The binder covered a patchwork of loops, strands and short helical stretches on protein-L-isoaspartate O-methyltransferase from Verrucomicrobiales. This surface offered an aromatic patch, several arginines, and a partly hydrophobic site bordered by accessible backbone groups. All structures and effects described here came from a predictive model, and no binding was measured.

Target sequence: MMKSSVETMLHQHLMARGVCDRHLLDAMAHVPREQFVPPEFKQYAYDDRPLPIGRGQTISQPYIVATMIELAQITRESIVLDVGTGCGYMAAVIASIAKQVCTLECIPELAEMAARHFESLGIDNIDARRGDGYLGWPDDKLFDAILVSCAPRHVPENLLKQLKPNGRLVLPISHDSPRQILTCYQKTPRGDIEITEHMAVQFVPMV

Starting binder, 77 residues: MRSESFEDQLERFKEFFQAQYELAEEEGPDDEQRSELREIFAALSDLSSSDDSDNELFMELYAQFIDLLRDDLGIEF

The predicted pose of the binder on its target:
């Protein structure tokens, strides 16, 4: 069985599948995904599959990480909320592109692991906190983009309220069925919500 | 990093595998695809029950299972 390199990830798992954002591709080329996975799984880090990271959680496949970030339309001026920090990989990739990342994790051991990854990589534009993703970010703050790496039953209303005008919320939605659909909620300048559905996915439940 | 044993990680995947198997049965892959998924799931379950678990064999079967769901049913993870 052939294991992927970074170049295989970029060319075969991302670009060949339509990922074309050059800032995102550059970020994923340079953020070392293998440093975010447990030692026993490092050799599989660049395969286009999820991997376990402990506590029943996973690091999403590279294609899904890239797709979610591309849907969020993040710029270097973006302030981004990442819900479900996990090992910190999504937040680290976003931090290479955006102005600031706020990241929220309810599982203490994962929050601690992610903080160690951010420190070891010298990332200085991440604000990492523990908390309940259904409550949203604890400060009175608005975001240009919100990405959720776990599947709530319904869109958390607090996350929608924390979007700026033109802001995007990207998340899997299960609607009380085994089927989850990766969905983008965009707040228009007038405050209306536009919804686009993109693909079938399977993320861990949002607790 | 706090480590978890391979057995502990595999146990946490049991619910994930069961859910993916049930999704494949409900979403209606053809009889051949269902048979292939059933064989892979049975093999994964046998490894998770063994004291002599083989990490490389598990990852190979896991890869086959995920690839089948992704490539044939269009499910991403």
């Amino acid at each position: 069985m052939m294991k992927s390199s970074v170049e295989t990830m970029l060319h075969q798992h991302l670009m060949a599948r339509g990922v074309c954002d050059r800032h995102l591709l550059d970020a994923m080329a340079h953020v070392p995904r293998e440093q975010f996975v447990p030692p026993e799984f490092k050799q599989y880090a660049y395969d286009d599959r999820p991997l376990p990271i402990g506590r029943g959680q996973t690091i999403s496949q590279p294609y899904i990480v890239a797709t979610m970030i591309e849907l969020a339309q993040i710029t270097r001026e973006s302030i981004v909320l990442d819900v479900g920090t996990g090992c910190g990989y999504m937040a680290a990739v976003i931090a290479s592109i955006a102005k600031q990342v706020c990241t929220l994790e309810c599982i203490p051991e994962l929050a601690e692991m992610a903080a160690r990854h951010f420190e070891s990589l010298g990332i200085d534009n991440i604000d990492a906190r523990r908390g309940d993703g259904y409550l949203g970010w604890p400060d009175d703050k608005l975001f240009d983009a919100i990405l959720v790496s776990c599947a709530p039953r319904h869109v958390p209303e607090n996350l929608l309220k924390q979007l700026k005008p033109n802001g995007r919320l990207v998340l899997p939605i299960s609607h009380d069925s085994p089927r989850q659909i990766l969905t983008c909620y965009q707040k228009t300048p007038r405050g209306d919500i536009e919804i686009t559905e993109h693909m079938a996915v399977q993320f861990v439940p949002m607790v | 990093m706090r480590s978890e044993s391979f057995e502990d990680q595999l146990e946490r995947f049991k619910e994930f595998f069961q859910a993916q198997y049930e999704l494949a049965e409900e979403e209606g892959p053809d009889d051949e695809q269902r048979s292939e998924l059933r064989e892979i799931f049975a093999a994964l379950s046998d490894l998770s029950s063994s004291d002599d678990s083989d990490n490389e064999l598990f990852m190979e079967l896991y890869a086959q299972f995920i690839d089948l769901l992704r490539d044939d049913l269009g499910i991403e993870f």

On the binder's first helix, F13 lay against target P52 and T58. Its third helix ran past target F41, Y44 and R49, and its tail, ending in E76 and F77, hydrogen-bonded to the target backbone. This design was the first template, the running best against which each trial was judged.

Trial 1 changed M to Y at position 59 and A to N at position 63, and the modelled interface deteriorated. Binder M59 had rested on target F41 and Y44, and A63 on target M1 and R49. The variant could not be placed reliably, so its contacts were unknown.

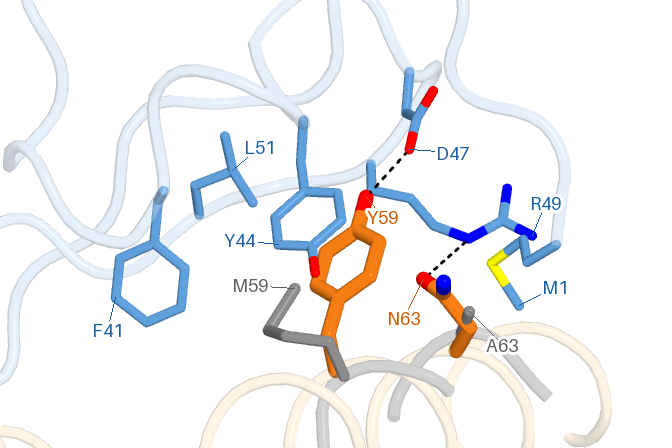
M to Y at position 59 and A to N at position 63, with old side chains gray, new ones orange, and target residues including F41, Y44 and R49 blue. Here and below, any dashes link polar atoms that lie close in one sampled model; the discussion ignores those that don't recur across predictions.

Trial 2 combined Q to E at position 20, E to S at 27, E to Q at 60 and E to R at 76, and was predicted to destabilize the complex greatly. Binder E27 and E76 had formed salt bridges with target R179 and R17. Losing both may have mattered, though no dependable structure emerged.

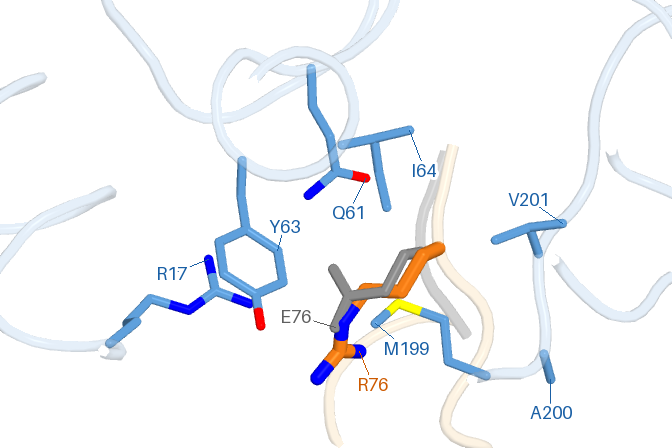
E to R at position 76, with target R17, Q61 and Y63.

With E to K at position 60 and Y to A at position 62, the modelled interface deteriorated in trial 3. Binder E60 had touched target M1, and Y62 had hydrogen-bonded to the backbone of target P50. Alanine lacks the hydroxyl for that bond, but the new arrangement was uncertain.

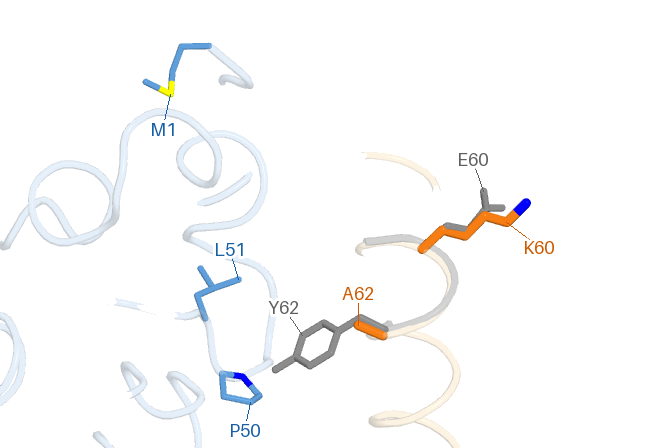
Y to A at position 62 and E to K at position 60, with target M1 and P50.

Trial 4 changed E to Q at position 27, I to V at 66, E to W at 76 and F to Y at 77, which was predicted to destabilize the complex. The binder's tail had fitted against target P50, Y63, I64 and M199. Larger side chains may have crowded it, although the model settled on no clear placement.

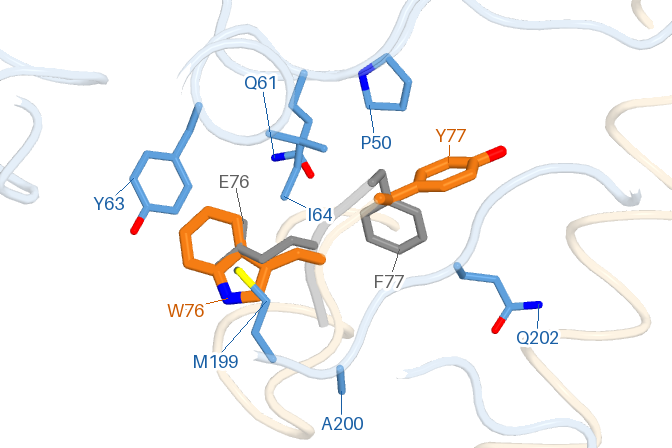
E to W at position 76 and F to Y at position 77, with target P50, Y63 and M199.

In trial 5, L to V at position 23 and F to W at position 77 made the modelled interface deteriorate. Binder L23 had met target P178, and F77 target P50 and Q202. The resulting geometry was too uncertain to explain the loss.

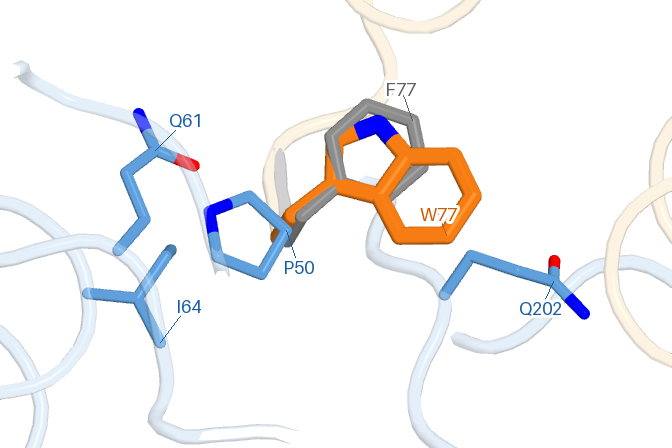
F to W at position 77, with target P50, Q61 and Q202.

Trial 6, E to L at position 27 and D to Q at position 67, was predicted to destabilize the complex. Binder L27 still touched target R179 but could not pair with its charge, and Q67 lost the salt bridge to target R49. At least one of these charge pairs probably helped.

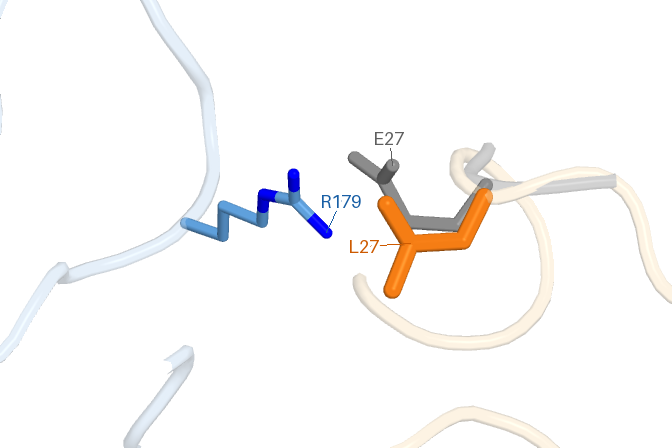
E to L at position 27, with target R179.

Trial 7 changed Q to S at position 20 and N to L at position 55, and the modelled interface improved greatly. Binder N55 had made no lasting contact, whereas leucine lay against target E40 and F41, plausibly burying nonpolar surface. The smaller S20 largely withdrew from target Q202, which binder L23 now reached. Neither change was tested alone, and both entered the template.

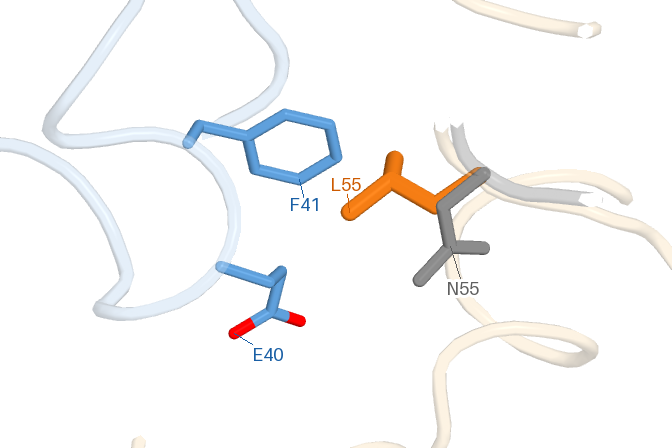
N to L at position 55, with target E40 and F41.

Trial 8 paired I to W at position 66 with R to H at position 70 and was predicted to destabilize the complex severely. Binder residue 66 shifted from target R49 to P50. H70 hydrogen-bonded to target R17 but lost arginine's bond to the backbone of target D48. Removing a positive charge near two target arginines apparently did not compensate.

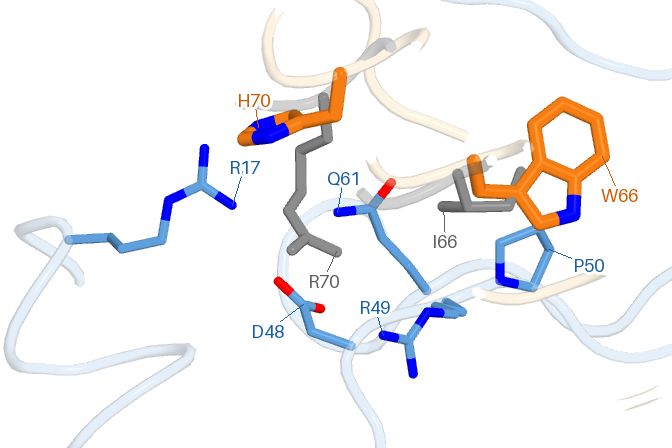
R to H at position 70 and I to W at position 66, with target R17, D48, R49 and P50.

Trial 9 introduced E to I at position 26, E to Y at 27, E to I at 56 and M to Y at 59, leaving the modelled interface about as favorable as before. Binder I26 and Y27 leaned on target R179 in place of the salt bridge, while Y59 exchanged contact with target F41 for hydrogen bonds to D47 and R49. Gains and losses may have cancelled, and the template was kept.

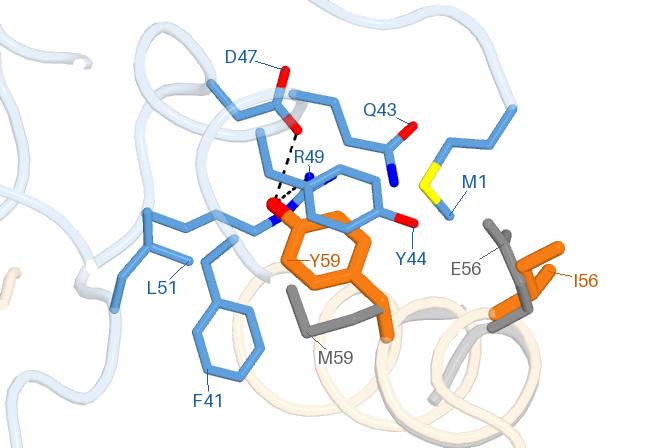
M to Y at position 59 and E to I at position 56, with target Y44, D47 and R49.

After M to F at position 59 and I to W at position 66 in trial 10, the modelled interface deteriorated sharply. Binder F59 retained methionine's aromatic partners, but W66 again left target R49 for P50, and binder L55 lost target F41. Tryptophan, shared with trial 8, was the likelier cause, though never isolated.

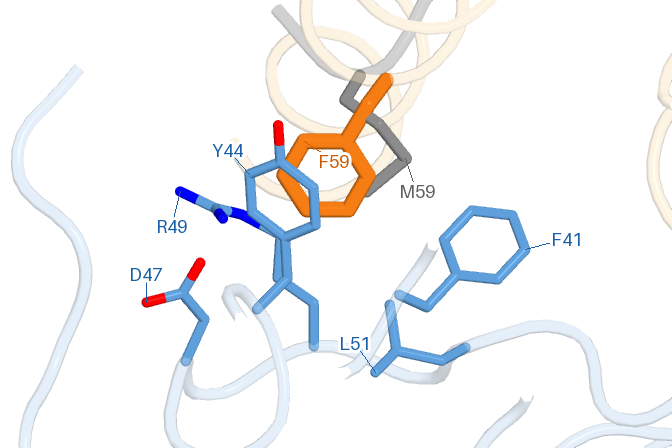
M to F at position 59, with target F41 and Y44.

Trial 11 changed F to K at position 13, E to K at 26, M to L at 59 and G to A at 74, and was predicted to destabilize the complex strongly. Lysine would be an unlikely substitute for the binder ring covering target P52 and T58, but no trustworthy arrangement was available to confirm this.

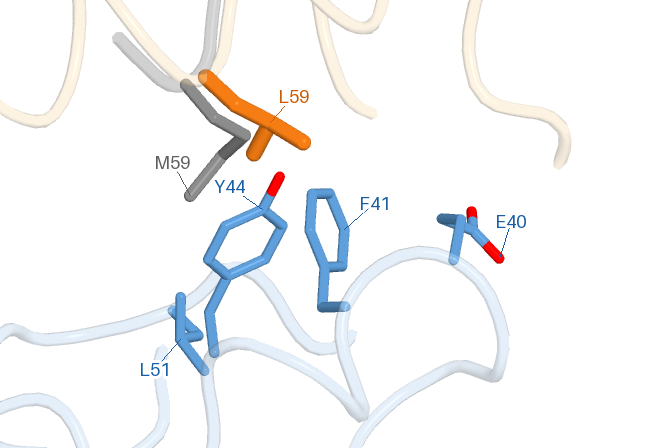
M to L at position 59, with target F41 and Y44.

In trial 12, R to Y at position 2, L to V at 23, A to S at 63 and F to S at 77 caused the modelled interface to deteriorate. Binder S77 kept the backbone bonds to target Q61 but no longer packed against it, and V23 traded target R179 and Q202 for P178. New contacts, from Y2 to target E109 and a hydrogen bond from S63 to target R49, seemingly fell short.

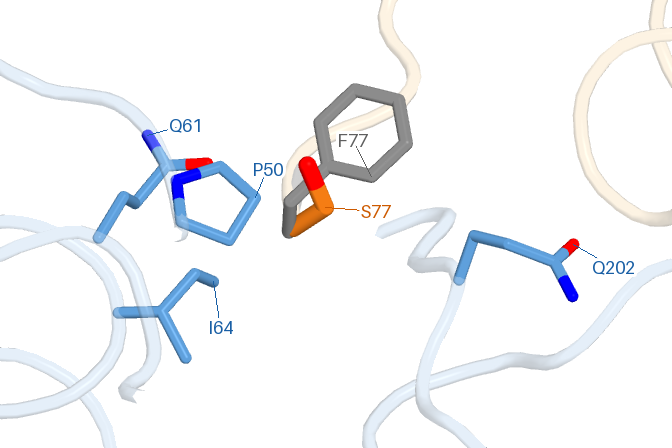
F to S at position 77, with target P50, Q61 and Q202.

Trial 13 brought R to Q at position 12, F to V at 13, E to R at 26 and R to V at 70, a set predicted to destabilize the complex greatly. Binder Q12 gained a hydrogen bond to the backbone of target G56, but V13 lost target T58 and V70 lost target D48. The valines were probably too short.

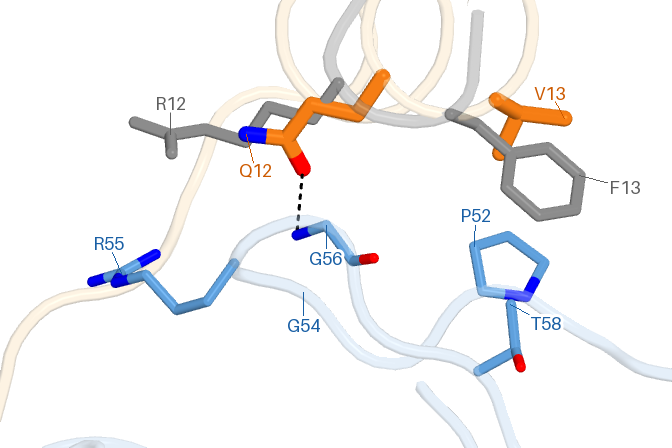
R to Q at position 12 and F to V at position 13, with target P52, R55, G56 and T58.

Trial 14 changed E to D at position 26, L to I at 55, I to F at 75 and E to D at 76, and the modelled interface deteriorated steeply. Binder I55 lost target F41 and only grazed E40. D76 preserved the salt bridge to target R17 but no longer reached M199, suggesting that shape and length mattered even when chemistry was conserved.

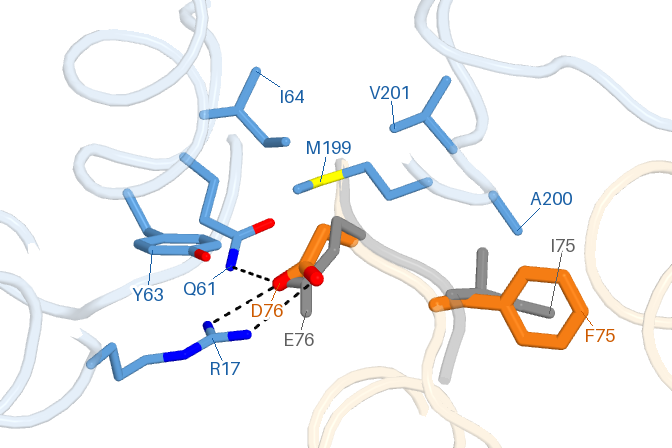
E to D at position 76 and I to F at position 75, with target R17, M199 and A200.

Trial 15 combined F to L at position 6, R to E at 12, I to T at 66 and E to Q at 76, and was predicted to stabilize the complex. Binder L6 gained contact with target E40 and F41. E12 replaced a likely repulsion from target R55 with a bond to its backbone, and T66 added a hydrogen bond to target R49. Q76 kept glutamate's packing and hydrogen-bonded to target R17, so a charge there appeared dispensable. All four entered the template, their separate contributions unresolved.

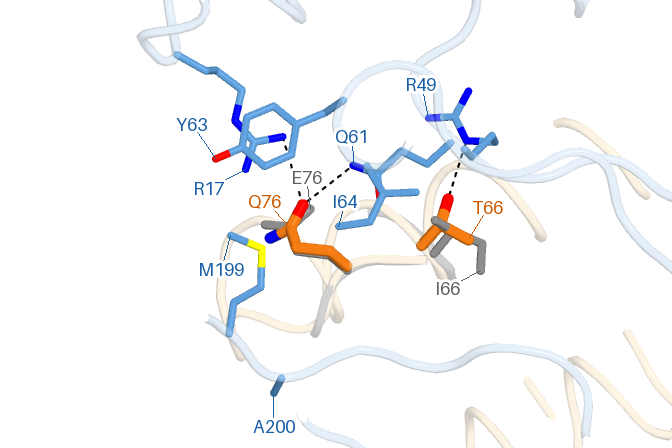
E to Q at position 76 and I to T at position 66, with target R17, R49 and Q61.

With E to D at position 27, A to K at 63, I to V at 75 and Q to H at 76, the modelled interface deteriorated in trial 16. Binder H76 lost the hydrogen bonds to target R17 and Q61, K63 brought a positive charge beside target R49, and binder R70 let go of target D48. Any of these could have contributed.

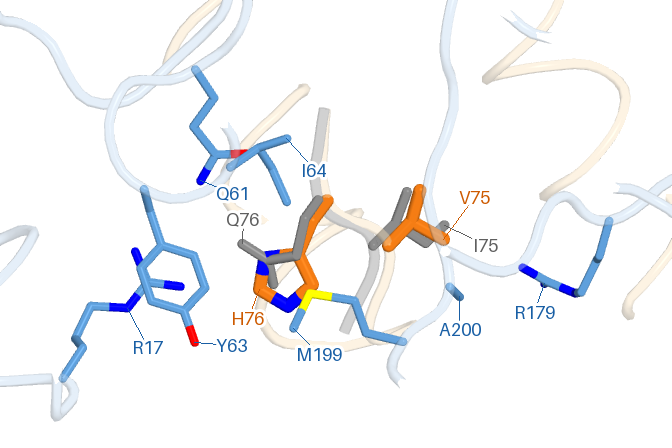
Q to H at position 76 and I to V at position 75, with target R17, Q61 and M199.

The best design was therefore the template from trial 15, which also carried both changes from trial 7. Its modelled interface was confidently placed and greatly improved over the start.

Final binder: MRSESLEDQLEEFKEFFQASYELAEEEGPDDEQRSELREIFAALSDLSSSDDSDLELFMELYAQFTDLLRDDLGIQF

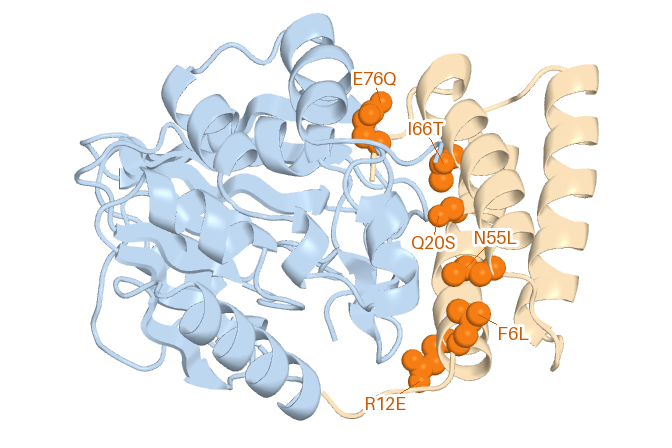
The whole final complex, with the target pale blue, the binder pale orange, and side chains that differ from the start as orange spheres.

The predictions favored a binder that covered target F41 and Y44 with nonpolar side chains, namely leucines at positions 6 and 55 and methionine at 59, and that kept F13 against target P52 and T58. Near the target's arginines they favored acidic or hydrogen-bonding partners: binder E12 for R55, E27 for R179, and T66 and D67 for R49. Binder Y62 and R70 supplied hydrogen bonds to the target backbone. The tail fared best with glutamine or glutamate at 76, long enough to reach both target R17 and M199, followed by phenylalanine. The choices to avoid, all judged in combination with other changes, were tryptophan at 66, 76 or 77, lysine at 13 or 63, arginine at 76, and shorter side chains at 13, 62, 70, 76 or 77.